# Shaping a minibinder for a DUF1569 protein

The target was a DUF1569 domain-containing protein from Bacteroidota, or possibly one domain of it. Its binding site comprised a largely hydrophobic helical stretch and the loop that follows.

Target sequence: MSQKSETEKVGSKEFFTPKALSVYTKRINRLTPHSERQWGTMEADQMLHHLNLACGSSLGYFNLADESTFLTRTIFKWLLIDILPQMPKGLKMPVGFKIPLNRHFDFEQEKNILLEIIATATSSKSTSSWTAHVGFGHLSNSQWAKLLSKHIDYHLKQFGV

Starting binder: MSELTPEDLEELVKLGMERAEEKVGPGPNPDHPKFDEFFPEFKKEAREILKKRYPDHPDYKDQ

The predicted pose of the binder on its target:
Amino acid sequence: MSQKSETEKVGSKEFFTPKALSVYTKRINRLTPHSERQWGTMEADQMLHHLNLACGSSLGYFNLADESTFLTRTIFKWLLIDILPQMPKGLKMPVGFKIPLNRHFDFEQEKNILLEIIATATSSKSTSSWTAHVGFGHLSNSQWAKLLSKHIDYHLKQFGV
Amino acid sequence: MSELTPEDLEELVKLGMERAEEKVGPGPNPDHPKFDEFFPEFKKEAREILKKRYPDHPDYKDQ
Repeated sequence: MSQKSETEKVGSKEFFTPKALSVYTKRINRLTPHSERQWGTMEADQMLHHLNLACGSSLGYFNLADESTFLTRTIFKWLLIDILPQMPKGLKMPVGFKIPLNRHFDFEQEKNILLEIIATATSSKSTSSWTAHVGFGHLSNSQWAKLLSKHIDYHLKQFGV
Repeated sequence: MSELTPEDLEELVKLGMERAEEKVGPGPNPDHPKFDEFFPEFKKEAREILKKRYPDHPDYKDQ
């Protein structure tokens, strides 16, 4: 298998396409309950639940409280979404996306939920009906594509896929 | 090296805000009447810091 096919990525301009769904499905299907994290503290089932919360909350799958501040809606939104090409490793996450210690999840169920959330997100014609991001507030279509593509890629890489 | 740590990000924000404040006045306070002038200057300063710190990085080069 070539290195290019193992490092397939979804760019932000491709996020709202069937290609994005195909790439994410292939990468996610390489995960197992025993996939090992490359950094951070989560296990694979916890990471899947984290992505379900982070990607699904604005699509209505979860009802999470707003945590945004003036700085996160302005300076940090711009830096993390519009400027940096990838998420810094070890960045703090919103409390609503954190997984409590000792909480575990059904790996296959969480994986199937994530695939559904990604299918819904990538098939959307517009993000105008999406609720505001828990940490960054309102995002444009372009900003959602940038954030989601970087965030999903970050956690898939975190688990070697 | 193209990867920023969270500490690098905090330093970038601090320095960018400091430089912007020197040029256009008090920084990012939600009640501050000059934030509309401050934020564009912060963006300019942050881009300059990234370009200088990572001169060969394709995403931070001047476009």

The helical stretch ran from target Phe70 to Ile83, and the loop from Leu84 to Leu91. The binder had 63 residues, so any residue numbered higher belongs to the target. All structures and binding effects here were computed by a prediction model, not measured in a laboratory. At each step, a script mutated the best design so far, called the working design, and the variant was compared with it.

## 1. F39I/F42Y/K43L

All three positions lay in the binder's second helix and touched target Trp78. Phe39 also met Thr74 and Ile75, and Phe42 met Ile75 and Leu79.

The modelled interaction became much weaker. The binder shifted: Ile39 landed by Leu84, Pro88 and Leu91, Leu43 reached Phe76, and Tyr42 hydrogen-bonded to the Ile75 backbone. None still touched Trp78, suggesting that the original side chains had helped position the helix.

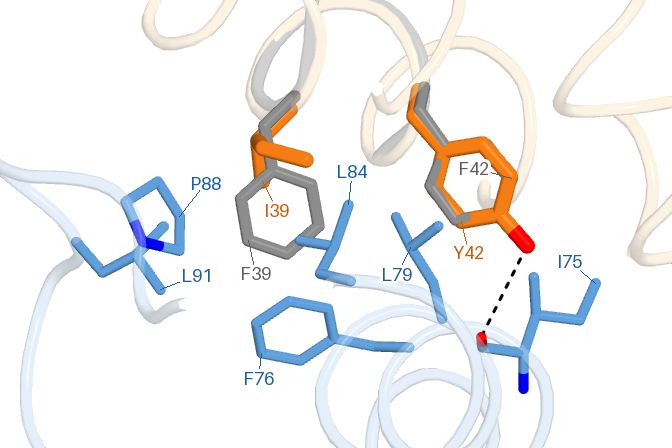
F39I/F42Y near target Ile75, Leu79 and Leu84, with the old binder overlaid on the new pose (old side chains gray, new ones orange, target residues blue). Dashes in these pictures mark polar contacts in a single prediction; the text counts only contacts that most of the models share.

## 2. F42I/L50F

Binder Phe42 rested against target Ile75, Trp78 and Leu79, while Leu50, further along the same helix, only grazed Ile83.

This pair made the predicted interaction far weaker, and the binder could not be placed reliably. Isoleucine may have lacked the ring's reach, though added bulk at position 50 could also have interfered.

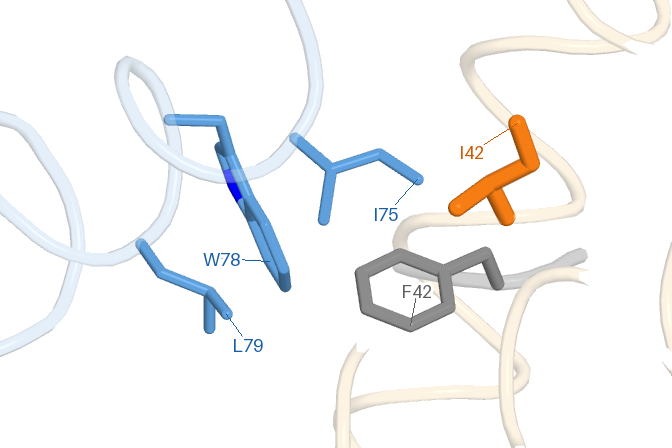
F42I beside target Ile75, Trp78 and Leu79.

## 3. P28I/P30E

In the loop between the binder's helices, Pro28 touched target Phe70, Leu71 and Ile75, and Pro30 touched Phe70.

The modelled interaction was essentially unchanged, so the working design stayed. Ile28 merely brushed Phe70, while Glu30 kept its Phe70 contact and formed a salt bridge with Arg73. Gains and losses may have cancelled.

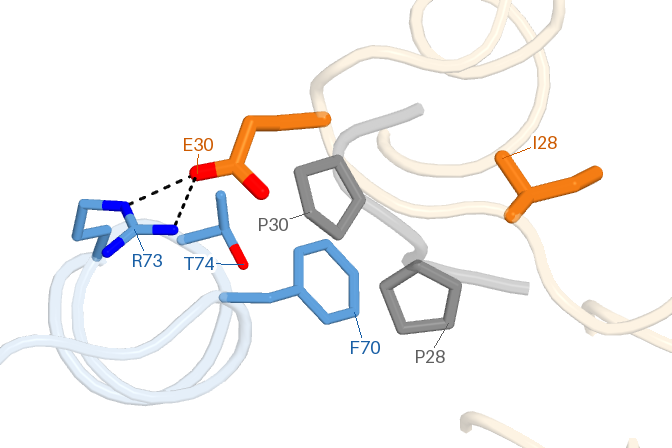
P28I/P30E near target Phe70, Arg73 and Thr74, with the old binder overlaid on the new pose.

## 4. V13M/P28Y/H57V

Val13, in the binder's first helix, met target Ile75 and Phe76. Pro28 lay against Phe70, Leu71 and Ile75, and His57, in the tail, skimmed Pro85.

The result was a weaker modelled interaction. Yet Met13 additionally reached Leu71 and Leu79, and Tyr28 hydrogen-bonded to Thr74. Val57 stayed peripheral, and binder Asp59 left Pro85. These contacts did not clearly explain the decline.

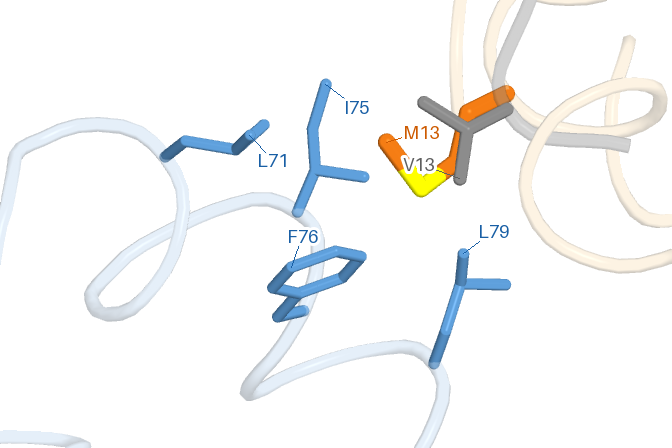
V13M among target Leu71, Ile75, Phe76 and Leu79.

## 5. N29Y/F42W/R47E

Binder Asn29 sat at the edge of target Phe70, Phe42 bridged Ile75, Trp78 and Leu79, and Arg47 leaned on Trp78.

Predicted binding weakened sharply, leaving no trustworthy placement. Tryptophan may have been too large at position 42, and glutamate may have suited the face of Trp78 less well than a long, positive side chain.

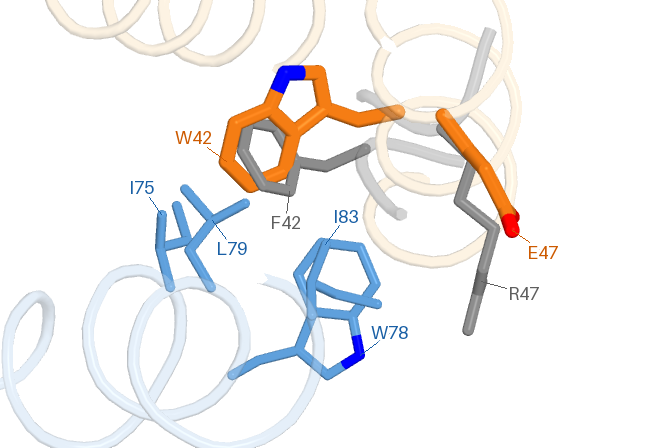
F42W/R47E near target Ile75, Trp78, Leu79 and Ile83, with the variant overlaid on the earlier pose.

## 6. P28F/F39Y/A46K

Binder Pro28 met target Phe70, Leu71 and Ile75. Phe39 covered Thr74, Ile75 and Trp78, and little Ala46 sat against Trp78.

The modelled interaction came out far weaker, with the binding arrangement uncertain. Every replacement was larger, and two brought polar groups to a greasy surface, so crowding or poor burial was plausible.

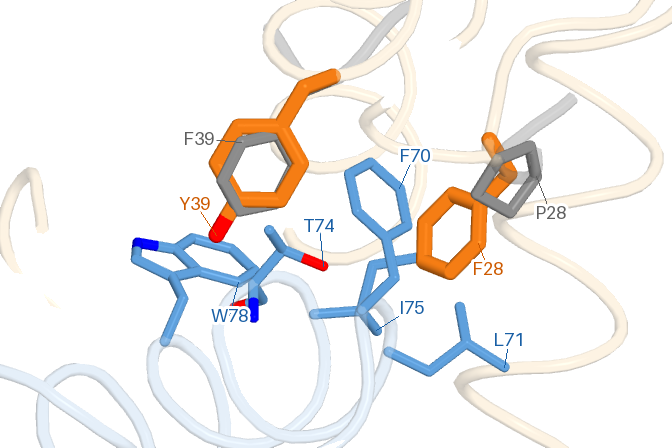
P28F/F39Y near target Phe70, Ile75 and Trp78, with the variant overlaid on the earlier pose.

## 7. L9R/N29E/Y60A

Leu9, in the binder's first helix, nestled against target Phe76, Leu79 and Leu80. Asn29 grazed Phe70, and Tyr60 in the tail covered Leu84 and Pro85.

Together these mutations greatly weakened the predicted interaction, and no dependable pose emerged. Placing arginine's charge among hydrophobic residues was probably costly, as was removing the tyrosine ring.

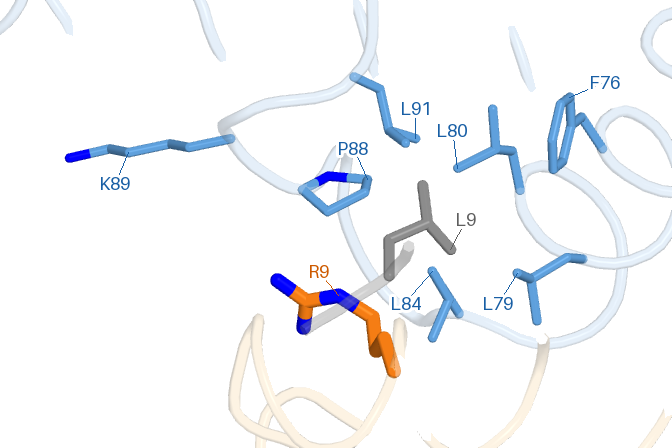
L9R near target Phe76, Leu79, Leu80 and Leu91.

## 8. L9F/Q63L

Binder Leu9 touched target Phe76, Leu79 and Leu80, whereas the terminal Gln63 had no lasting partner.

The modelled interaction grew stronger, and this variant became the working design. Phe9 kept the old contacts and added Leu84, Pro88 and Leu91, apparently filling space between the target's helix and loop. Leu63 found Ile83, so either mutation could have contributed.

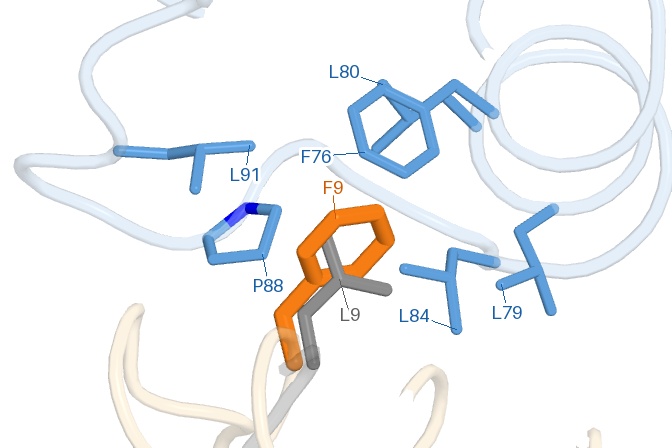
L9F among target Phe76, Leu79, Leu80, Leu84, Pro88 and Leu91.

## 9. N29D/F35W/R47K

Binder Asn29 brushed target Phe70. In the second helix, Phe35 touched Phe70 and Thr74, and Arg47 lay along Trp78.

Predicted binding strengthened, and all three mutations were carried forward. Trp35 extended to Ile75, while Asp29 and Lys47 behaved like their predecessors. The broader ring was the likeliest cause, although it was not tested alone.

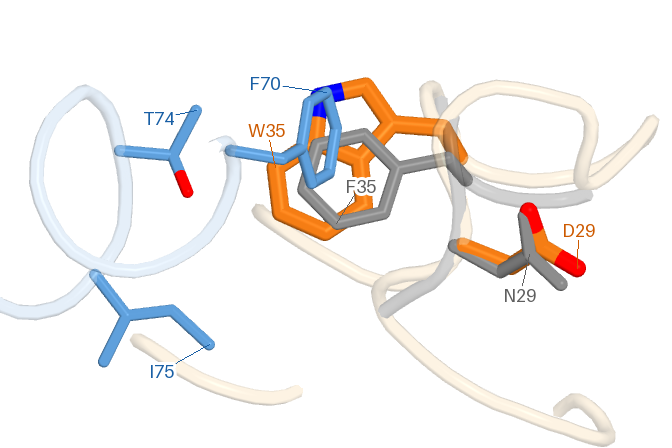
F35W/N29D beside target Phe70, Thr74 and Ile75.

## 10. E3M/M17I/Y60E

Binder Glu3 now rested on target Gln86. Met17 in the first helix touched Ile75, and Tyr60 covered Leu84 and Pro85.

This combination weakened the modelled interaction. Met3 added Lys89 and Ile17 kept Ile75, but Glu60 came away from the target, and neighbouring Asp59 lost Pro85. A charged side chain probably could not replace the ring on that nonpolar patch.

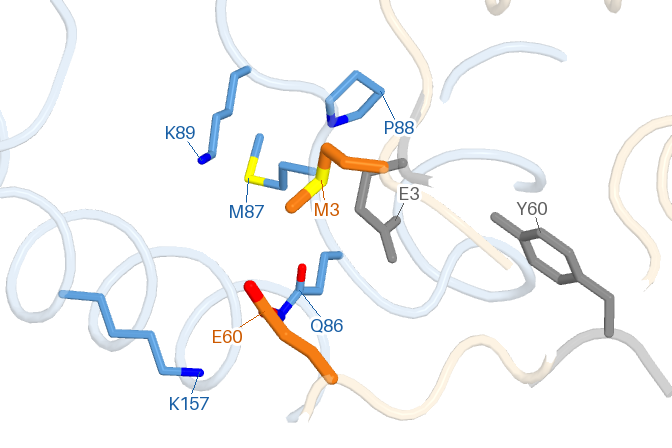
Y60E/E3M with target Gln86, Pro88, Lys89 and Lys157, the old binder overlaid on the new pose.

## 11. P30I/F42I

Binder Pro30 touched target Phe70, and Phe42 spanned Ile75, Trp78 and Leu79.

A much weaker predicted interaction followed. Ile30 only skimmed Phe70, and Ile42 retained Ile75 alone. Since Pro30 had been replaced without net cost in step 3, and F42I also featured in step 2, suspicion fell mainly on the missing ring.

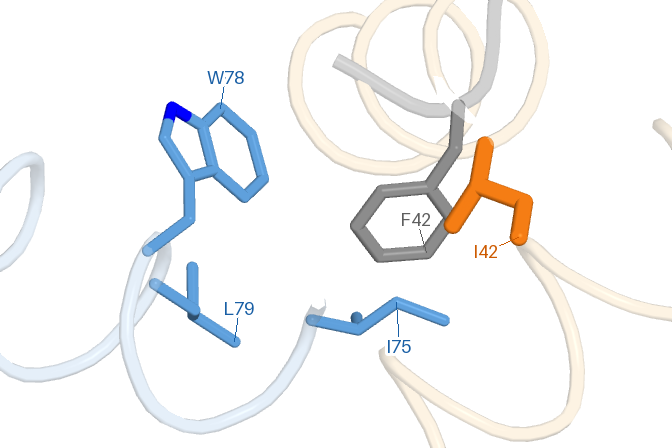
F42I with target Ile75, Trp78 and Leu79.

## 12. L4V/P6G/E21R

Near the binder's N-terminus, Leu4 met target Leu84, and Pro6 lay against Lys89, Gly90 and Leu91. Glu21, in the first helix, had no regular partner.

The modelled interaction got stronger, making this the working design. Val4 touched both Leu84 and Pro88, Gly6 formed a backbone-to-backbone hydrogen bond with Lys89, and Arg21 stayed clear. Proline lacks an amide hydrogen, so replacing it may have enabled that bond.

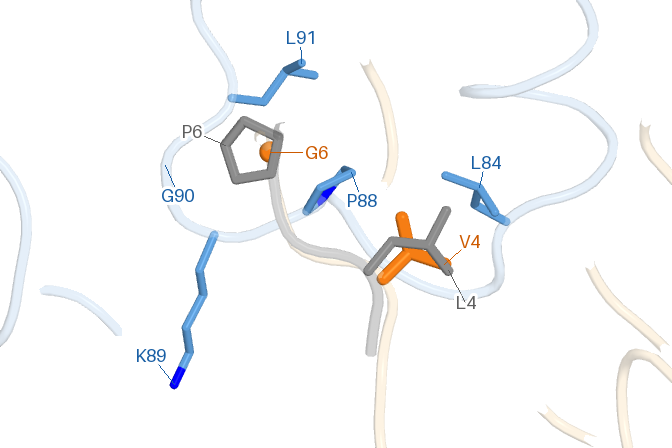
P6G/L4V beside target Leu84, Pro88, Lys89, Gly90 and Leu91.

## 13. P30V/D59F/Y60V

Binder Pro30 sat against target Phe70. In the tail, Asp59 touched Pro85, and Tyr60 touched Leu84 and Pro85.

Here the predicted interaction was weaker. Val30 kept Phe70 and Phe59 took over Leu84 and Pro85, but Val60 disengaged, and binder Glu3 and Val4 lost Gln86 and Pro88, respectively. Moving the ring one position apparently did not compensate.

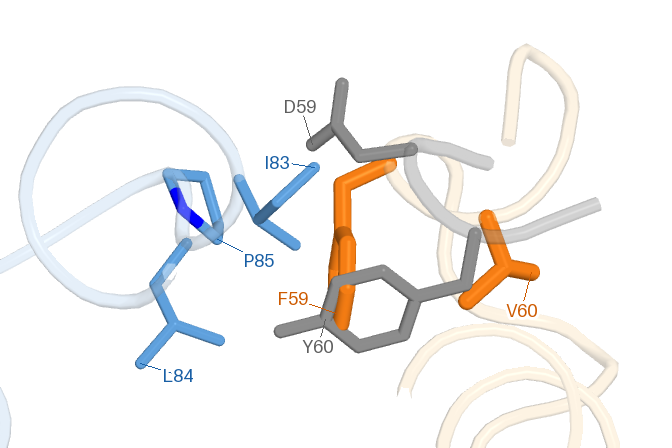
D59F/Y60V near target Ile83, Leu84 and Pro85.

## 14. T5I/G6W

Binder Thr5 lightly touched target Pro88 and Lys89, and Gly6 hydrogen-bonded to the Lys89 backbone.

The modelled interaction weakened. Ile5 remained marginal, while Trp6 kept the bond and spread over Pro88, Gly90, Leu91 and Lys92. Binder Phe9 lost Leu91, however, suggesting that the bulky newcomer competed with a better-placed ring.

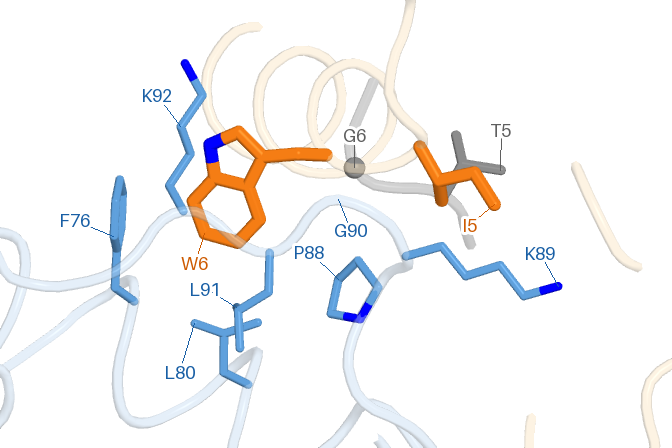
G6W/T5I beside target Pro88, Lys89, Gly90, Leu91 and Lys92.

## 15. V13A/F38Y

Binder Val13 met target Ile75 and Phe76, while Phe38 in the second helix just reached Ile75.

Predicted binding held about level, and neither mutation was kept. Ala13 retained only Phe76, Tyr38 sat clear of the target, and some packing around Pro88 and Leu79 disappeared. A new salt bridge from binder Glu10 to Lys92 may have offset those losses.

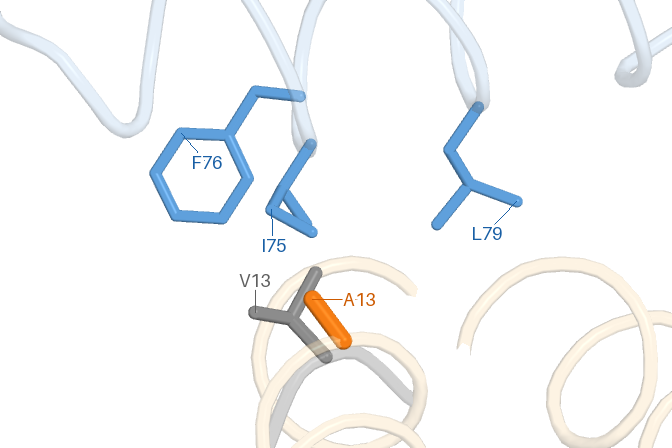
V13A near target Ile75, Phe76 and Leu79.

## 16. P30K/F38E/F39E

Binder Pro30 touched target Phe70, Phe38 grazed Ile75, and Phe39 covered Thr74, Ile75 and Trp78.

The modelled interaction turned weaker. None of the charged replacements stayed in contact, and binder Phe42 lost Leu79. The Glu10 salt bridge to Lys92 reappeared but seemingly could not make up for the lost hydrophobic surface.

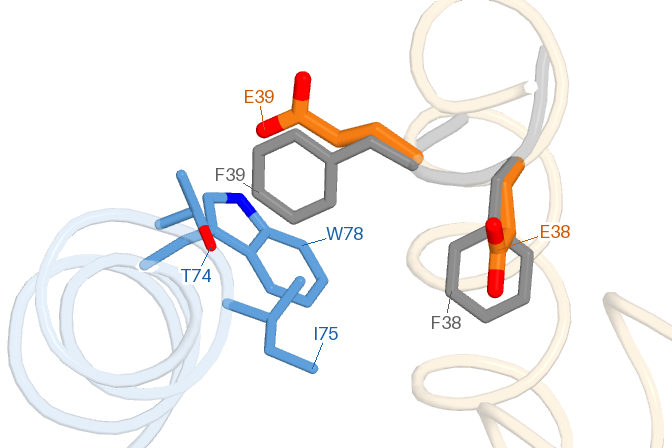
F39E/F38E near target Thr74, Ile75 and Trp78.

## 17. E3K/F39V

Binder Glu3 lay against target Gln86, and Phe39 against Thr74, Ile75 and Trp78.

These mutations left the predicted interaction weaker. Lys3 hydrogen-bonded to Gln86, but Val39 touched only Phe70 and Thr74. Binder Trp35 lost Thr74 and Phe42 lost Leu79, hinting that the Phe39 ring had also supported its neighbours.

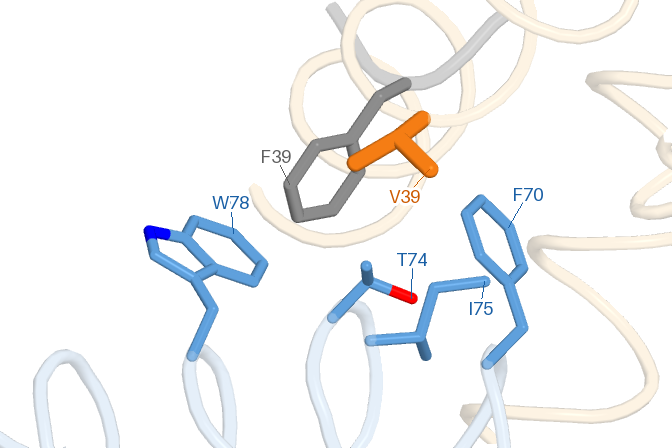
F39V beside target Phe70, Thr74, Ile75 and Trp78.

## What this target wants

The best design came from step 12 and carried L4V/P6G/L9F/E21R/N29D/F35W/R47K/Q63L. Its modelled interaction was far stronger than the starting binder's, and its interface was predicted with confidence.

Final binder: MSEVTGEDFEELVKLGMERAREKVGPGPDPDHPKWDEFFPEFKKEAKEILKKRYPDHPDYKDL

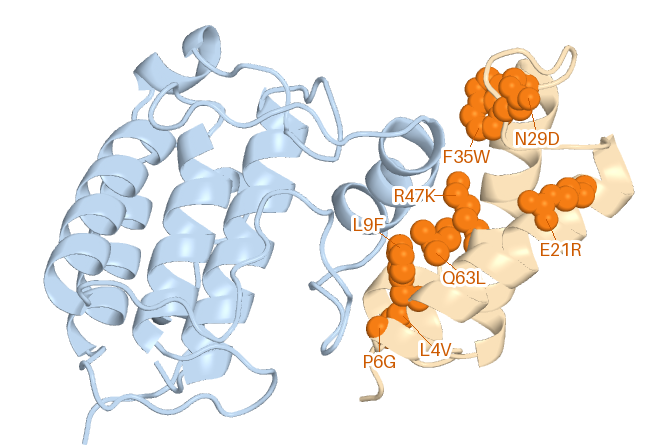
The final complex, with the target pale blue, the binder pale orange and side chains that differ from the start as orange spheres.

The predictions favored aromatic rings along the target's hydrophobic helix, though mutations always came in groups, leaving individual credit uncertain. Binder Phe39 and Phe42 covered Ile75 and Trp78, and every variant replacing either fared worse, even with another aromatic. Trp35 extended that cover to Phe70, while Phe9 linked Phe76, Leu79 and Leu80 to the target's loop.

Along that loop, the predictions favored small residues at binder positions 4 and 6, a backbone hydrogen bond to Lys89, and Tyr60 over Leu84 and Pro85. Positions 13, 28 and 30 looked more forgiving. They argued against charge at positions 9, 39 and 60, shrinking the rings at 39, 42 and 60, and adding bulk at position 6 merely to gain contacts.